The target is an anti-sigma factor antagonist from Spirochaetales, or possibly one domain of it, and the binder is a helical miniprotein of 65 residues.

Target sequence: METKDMMDTIHGWYTLEISGDLDLYSAQELLKKTLEILQQRITHFHIDCSRVHYLDSSGVGTIIKTLQEAKARGIKMTFSGIQGTPRKVLSMANILPILTEATPPQVKQST

Starting binder: SGEILRRMERAQPRMLREFRAVLKIDEEEAHRLLDRFFFRQLEIIEKNPSDELKSALGRFLFEIF

Predicted structure:
Amino acid sequence: METKDMMDTIHGWYTLEISGDLDLYSAQELLKKTLEILQQRITHFHIDCSRVHYLDSSGVGTIIKTLQEAKARGIKMTFSGIQGTPRKVLSMANILPILTEATPPQVKQST
Amino acid sequence: SGEILRRMERAQPRMLREFRAVLKIDEEEAHRLLDRFFFRQLEIIEKNPSDELKSALGRFLFEIF
């Protein structure tokens, strides 16, 4: 599992692109990353899932824990690119309805 | 459909106790237990879709995480 990030310090937006599978170990690694991001002074956290092809119960757990922490900190979360098998899993587990889906933020790449 | 919901509620309390106990000792075993339960519930829901079953699974997941 690899991640690619972009931060807009002027607008307080953080975008994280995830690629690969979310299983036990990669889900733990992702959770550590997302919790660290949520400790920053940001107002919006976007996760691009367009390159995520597998999601198990640990991956769902990471999403849930990240959402709970963002809510506790007053940070708005949005998601993009939820497709294929991960989308079916999230829908059947009744998690998909609580995810706010949006296009990735169109932010500059300077600084 | 009430019988199905009651069976899930009974399984959820036992699974929750086992999951929490194993989590303190062996995270990989806890993962295997949860993953097996999770995908079995998805199979049941896929064969007999029910908003009640989906909601129960969602509540269970939020409870354990």
């Amino acid at each position: 599992m690899e991640t690619k990030d972009m931060m807009d310090t002027i607008h307080g937006w953080y975008t994280l692109e995830i690629s690969g599978d979310l299983d036990l170990y990669s889900a733990q690694e992702l959770l550590k990353k997302t919790l660290e991001i949520l400790q920053q002074r940001i107002t919006h956290f976007h996760i691009d899932c367009s390159r995520v092809h597998y999601l198990d119960s640990s991956g769902v757990g990471t999403i849930i824990k990240t959402l709970q922490e963002a809510k506790a900190r007053g940070i708005k979360m949005t998601f993009s690119g939820i497709q294929g098998t991960p989308r079916k899993v999230l829908s059947m587990a009744n998690i998909l309805p609580i995810l706010t889906e949006a296009t990735p933020p169109q932010v500059k790449q300077s600084t | 459909s009430g019988e199905i919901l009651r069976r899930m509620e009974r399984a959820q309390p036992r699974m929750l106790r086992e999951f929490r106990a194993v989590l303190k000792i062996d995270e990989e075993e806890a993962h295997r237990l949860l993953d097996r339960f999770f995908f079995r519930q998805l199979e049941i829901i896929e064969k007999n879709p029910s908003d009640e079953l989906k909601s129960a699974l969602g509540r269970f997941l939020f409870e354990i995480f």

The site was largely helical. Nonpolar target residues, including V89, M92, A93, I64 and I95, lay beside a polar patch of D56, S57 and S58, with L24 and Y25 nearby. All structures and binding effects described here were computed, not measured in a laboratory.

## Trial 1: L42Y+L57E

Taken together, L42Y+L57E appeared to disfavor predicted binding strongly. Binder L42 had rested against target V89 and M92, and binder L57 against A93. The variant could not be placed reliably. A bulky phenol and a charge might each suit this nonpolar surface poorly, but their effects were not separated.

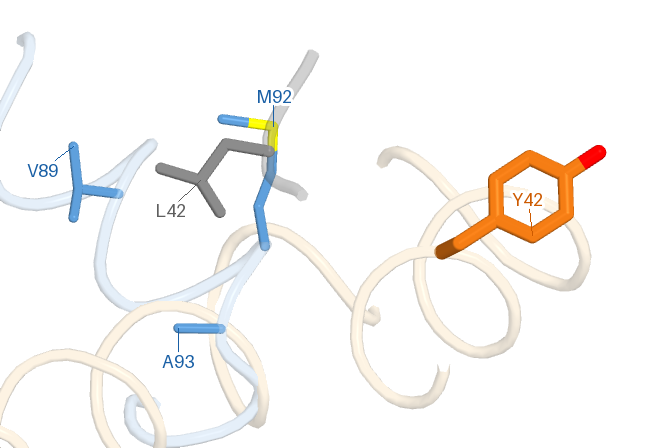
L42Y overlaid on the earlier pose near target V89, M92 and A93, with the old side chain gray, the new orange and target residues blue. Throughout, dashed lines are the polar contacts of just the one model drawn; the text follows the consensus of the predictions, so the two can differ.

## Trial 2: D35A+F38I

Under D35A+F38I, modelled binding was far worse, with no dependable pose. Binder D35 had hydrogen-bonded to target S57, while F38 touched S57, V60, V89 and A93. Alanine lacks a polar side chain and isoleucine lacks the ring's reach, so either could have been responsible.

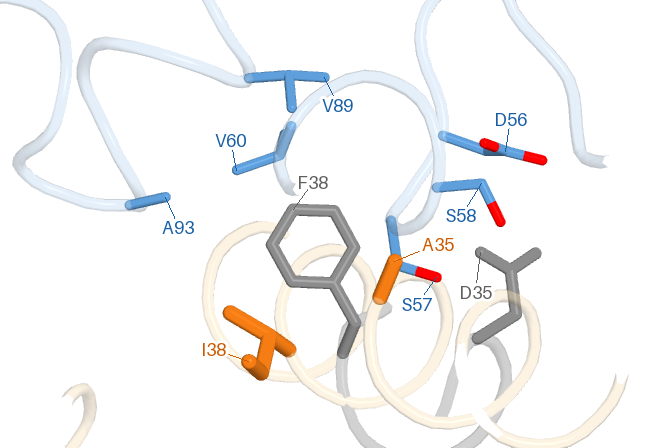
D35A+F38I overlaid on the earlier pose near target D56, S57, V89 and A93.

## Trial 3: D35N

Variant D35N showed a predicted gain in affinity and became the current lead. The binder's aspartate had sat close to the like charge of target D56. Asparagine kept the hydrogen bonds to S57 and added one to D56, suggesting that a neutral amide eased repulsion in this design.

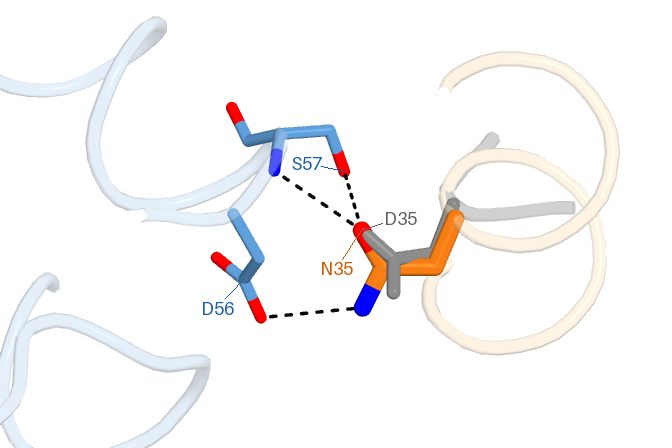
D35N beside target D56 and S57.

## Trial 4: F39Q+S55Q

The F39Q+S55Q variant's computed binding fell far below the current lead's. Binder F39 had leaned on target D56, and S55 had grazed N94. With no trustworthy pose for the variant, neither glutamine could be singled out.

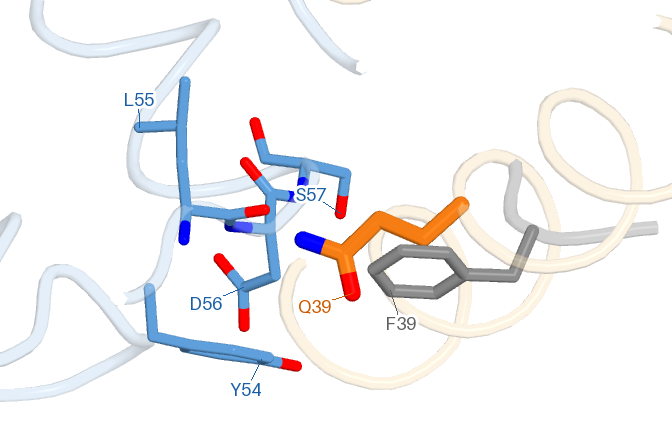
F39Q overlaid on the earlier pose near target Y54, L55, D56 and S57.

## Trial 5: L57E

L57E probably caused a large impairment in predicted binding. The binder's contact with target A93 gave way to an unresolved pose. Glutamate presumably paid heavily for shedding water against a methyl group, which may also account for the first trial.

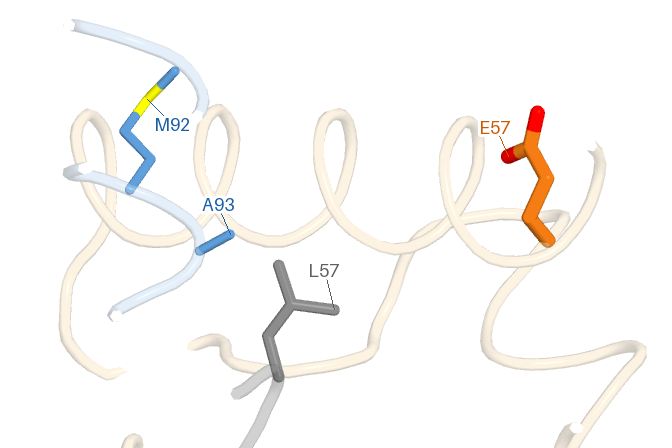
L57E overlaid on the earlier pose near target M92 and A93.

## Trial 6: S55Q

S55Q made a worse binder in the prediction. Serine and glutamine both only brushed target N94, so the contacts did not explain the loss.

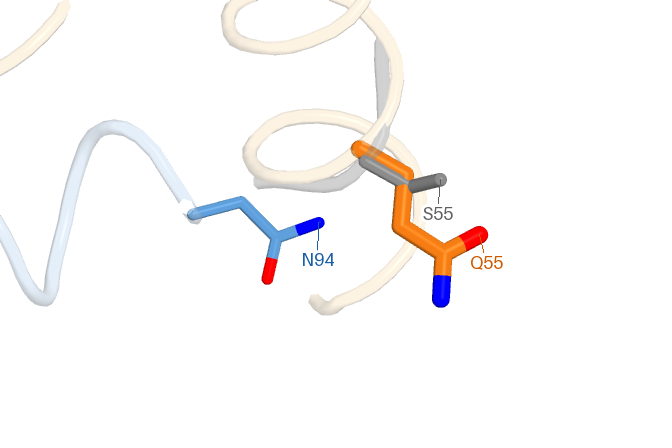
S55Q beside target N94.

## Trial 7: E18R

Taken on its own, E18R appeared to weaken computed binding greatly. Binder E18, in the first helix, had no lasting target contact, yet the variant had no reliable pose. Charge reversal may have disturbed the binder itself, but the contacts gave no answer.

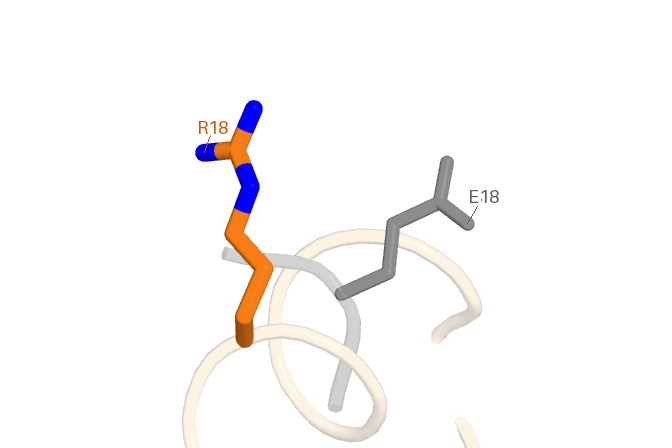
E18R overlaid on the earlier pose, with no target residue close enough to draw.

## Trial 8: P13A+F39Q

Under P13A+F39Q, predicted binding was far better, and both swaps joined D35N in the current lead. Binder position 13 had no steady target contact before or after, though alanine generally suits a helix better than proline. Q39 only skimmed target Y54 and D56, replacing a ring against that acid with a polar group.

Binder E28 gained contact with target L24, while the hydrogen bonds from binder H31 to S58 and N35 to D56 disappeared. Neither swap was tested alone, so the credit belonged to the pair.

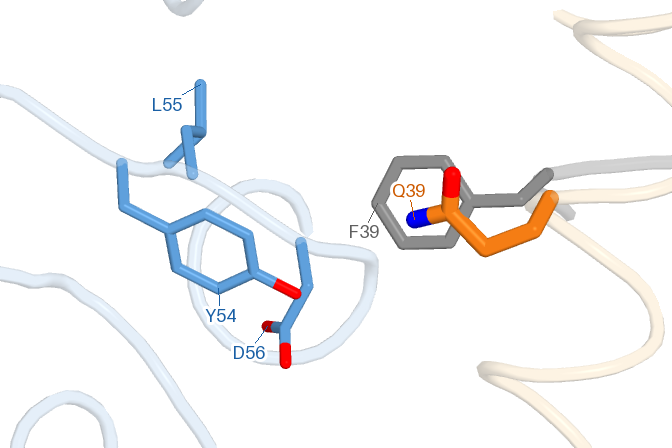
F39Q beside target Y54, L55 and D56.

## Trial 9: N35D

Variant N35D showed essentially no change in modelled affinity and was not kept. Aspartate again approached the charge of target D56 but retained side-chain hydrogen bonds to S57. The amide's earlier advantage seemed to depend on context, perhaps on the bond to D56 that the current lead had already lost.

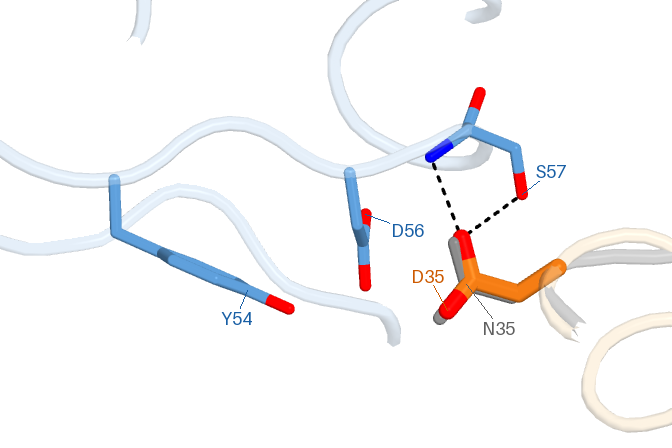
N35D beside target Y54, D56 and S57.

## Trial 10: E28L+E46I

The E28L+E46I variant's predicted binding paralleled the current lead's, which stayed in place. Binder L28 still met target L24 and Y25 but lost the hydrogen bond to Y25. I46 traded a salt bridge with target K88 for contact with M92. Nonpolar contact may have compensated for the lost polar bonds.

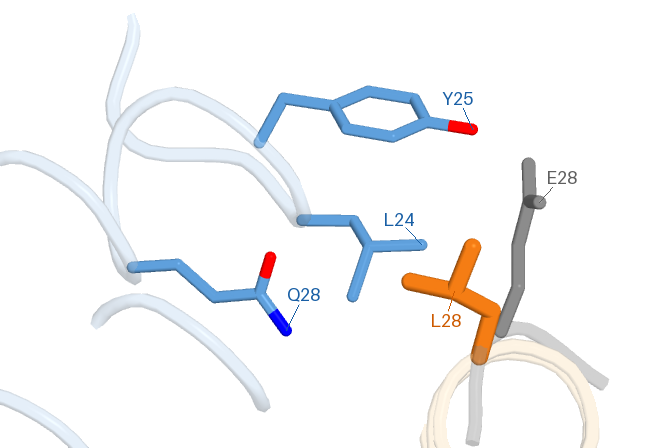
E28L beside target L24, Y25 and Q28.

## Trial 11: L57M

L57M was a probable wash in computed binding and was set aside. Methionine covered target A93 as leucine had, and binder L61 also reached it. Alongside the glutamate result, this suggested that nonpolar character mattered more here than exact shape.

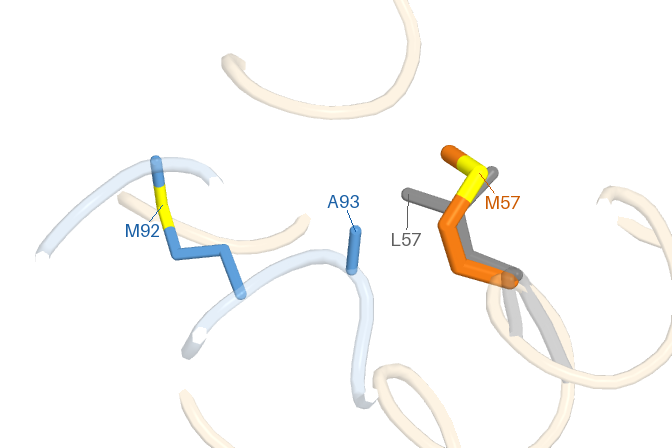
L57M beside target M92 and A93.

## Trial 12: E46P

E46P gave a far worse predicted binder. The salt bridge to target K88 vanished, leaving a glancing touch on M92. Since the E46I-containing variant had tolerated losing that bridge, the likelier cause was proline distorting the binder's second helix.

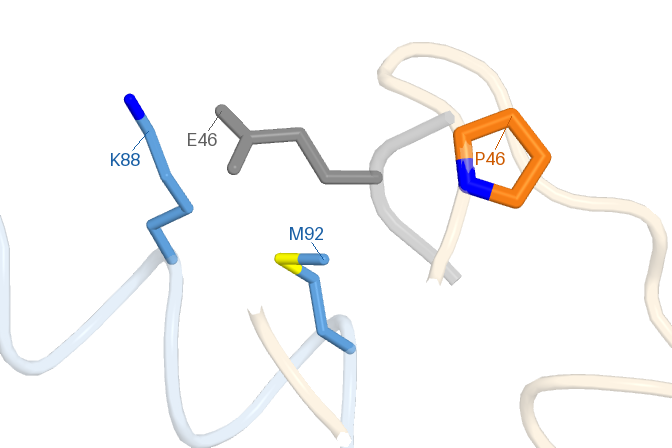
E46P beside target K88 and M92.

## Trial 13: I25K+S55Q

Taken together, I25K+S55Q appeared neutral for predicted binding, and neither was kept. Binder position 25 still made no steady target contact, Q55 grazed target N94, and binder L61 gained contact with A93. The earlier cost of S55Q was absent or masked.

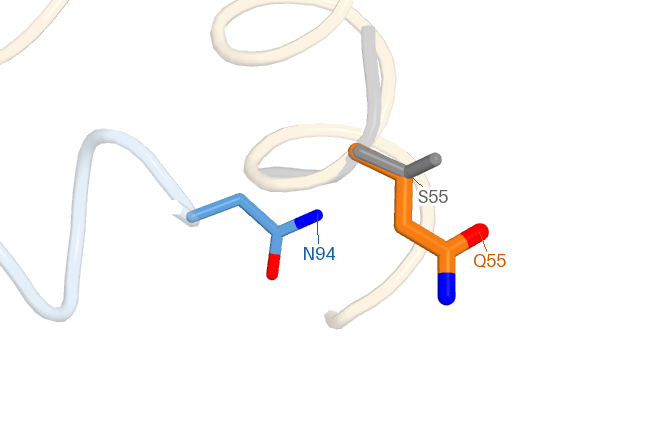
S55Q beside target N94.

## Trial 14: F38Y+F62Y

Under F38Y+F62Y, modelled binding was far worse. Binder Y38 kept target D56, S57 and V89 but lost A93. Y62 still lay against I64, I95 and I98, and binder L61 gained I95. Either new hydroxyl might have been costly to bury among nonpolar groups.

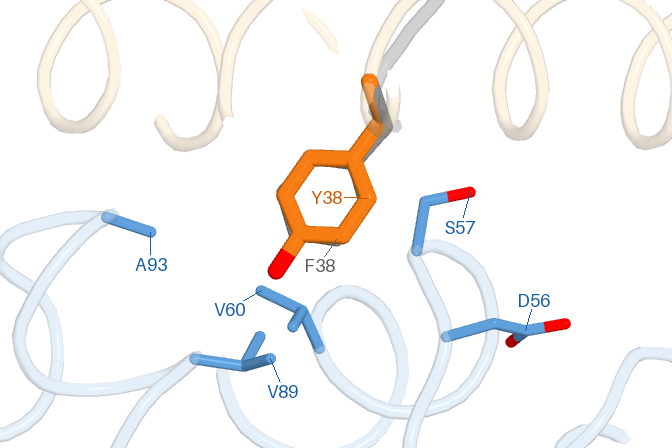
F38Y beside target D56, S57, V60, V89 and A93.

## Trial 15: E27P+S55Q

Variant E27P+S55Q left computed affinity about unchanged and was not adopted. Binder position 27 lost a faint contact with target Q28, Q55 still brushed N94, and binder L61 reached A93. Proline was probably tolerated because it sat at the start of the second helix, where its missing backbone hydrogen matters little.

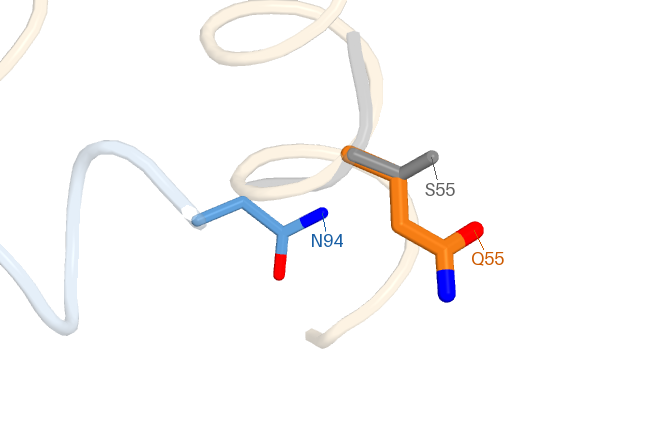
S55Q beside target N94.

## Trial 16: F38Y+I45L

The F38Y+I45L variant's predicted binding trailed the current lead's by a wide margin. Binder L45 touched target M92 as isoleucine had, while Y38 again lost A93. The repeated loss cast suspicion on F38Y, although it was never tested alone.

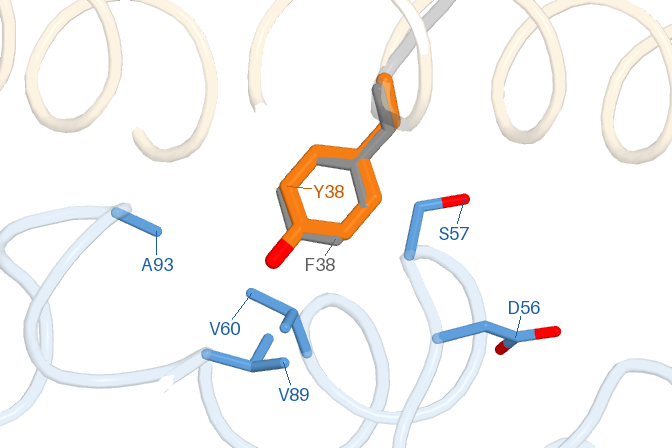
F38Y beside target D56, S57, V60, V89 and A93.

## Trial 17: L42K+F65Y

L42K+F65Y probably brought a large impairment in modelled binding, and no reliable pose emerged. Binder L42 had covered target V89 and M92, while the terminal F65 lay against G61, I64 and K65. A charge on the first patch seemed the harsher change, but the added hydroxyl could also have contributed.

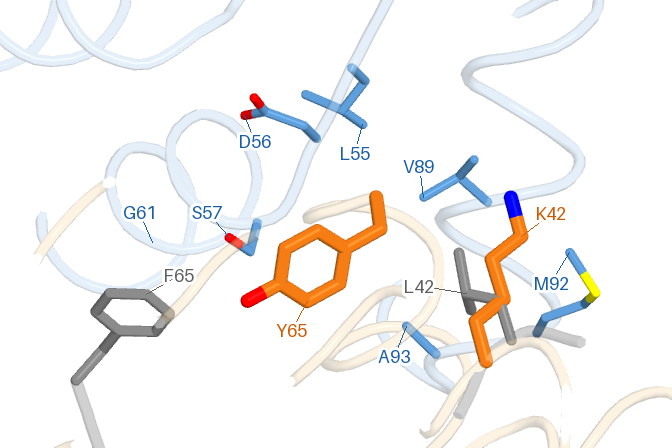
L42K+F65Y overlaid on the earlier pose near target G61, V89, M92 and A93.

## What the target wanted

The best design was P13A+D35N+F39Q, from trial 8. It had a confidently modelled interface and was predicted to bind far better than the start.

Final binder: SGEILRRMERAQARMLREFRAVLKIDEEEAHRLLNRFFQRQLEIIEKNPSDELKSALGRFLFEIF

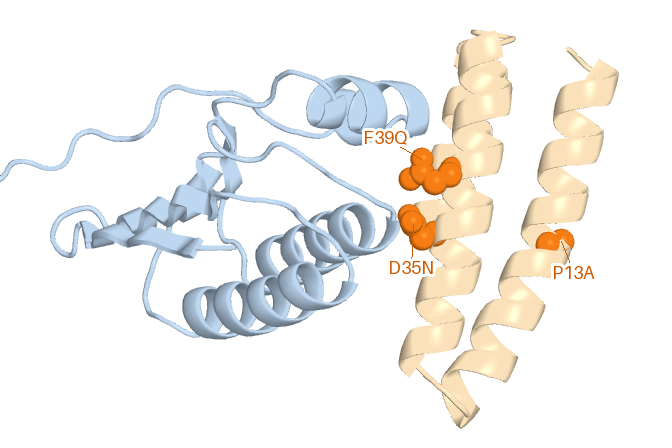
The final complex, with the target pale blue, the binder pale orange and side chains differing from the start as orange spheres.

The predictions favored a nonpolar binder face: F38 against target V89 and A93, L42 and I45 against M92, leucine or methionine at 57 against A93, and F62 and F65 around I64. Beside it, they favored a hydrogen-bonding side chain at binder position 35 for target S57, with asparagine better than or level with aspartate. Q39 was favored together with A13, but not when paired with Q55. Binder E28 and E46 made polar bonds to target Y25 and K88, yet could be replaced together by nonpolar residues.

The predictions argued against glutamate at binder position 57, arginine at 18 and proline at 46, within the second helix, while glutamine at 55 offered no clear benefit. On the evidence of paired swaps only, they also discouraged replacing F38 or L42 and adding hydroxyls to the rings at 62 and 65.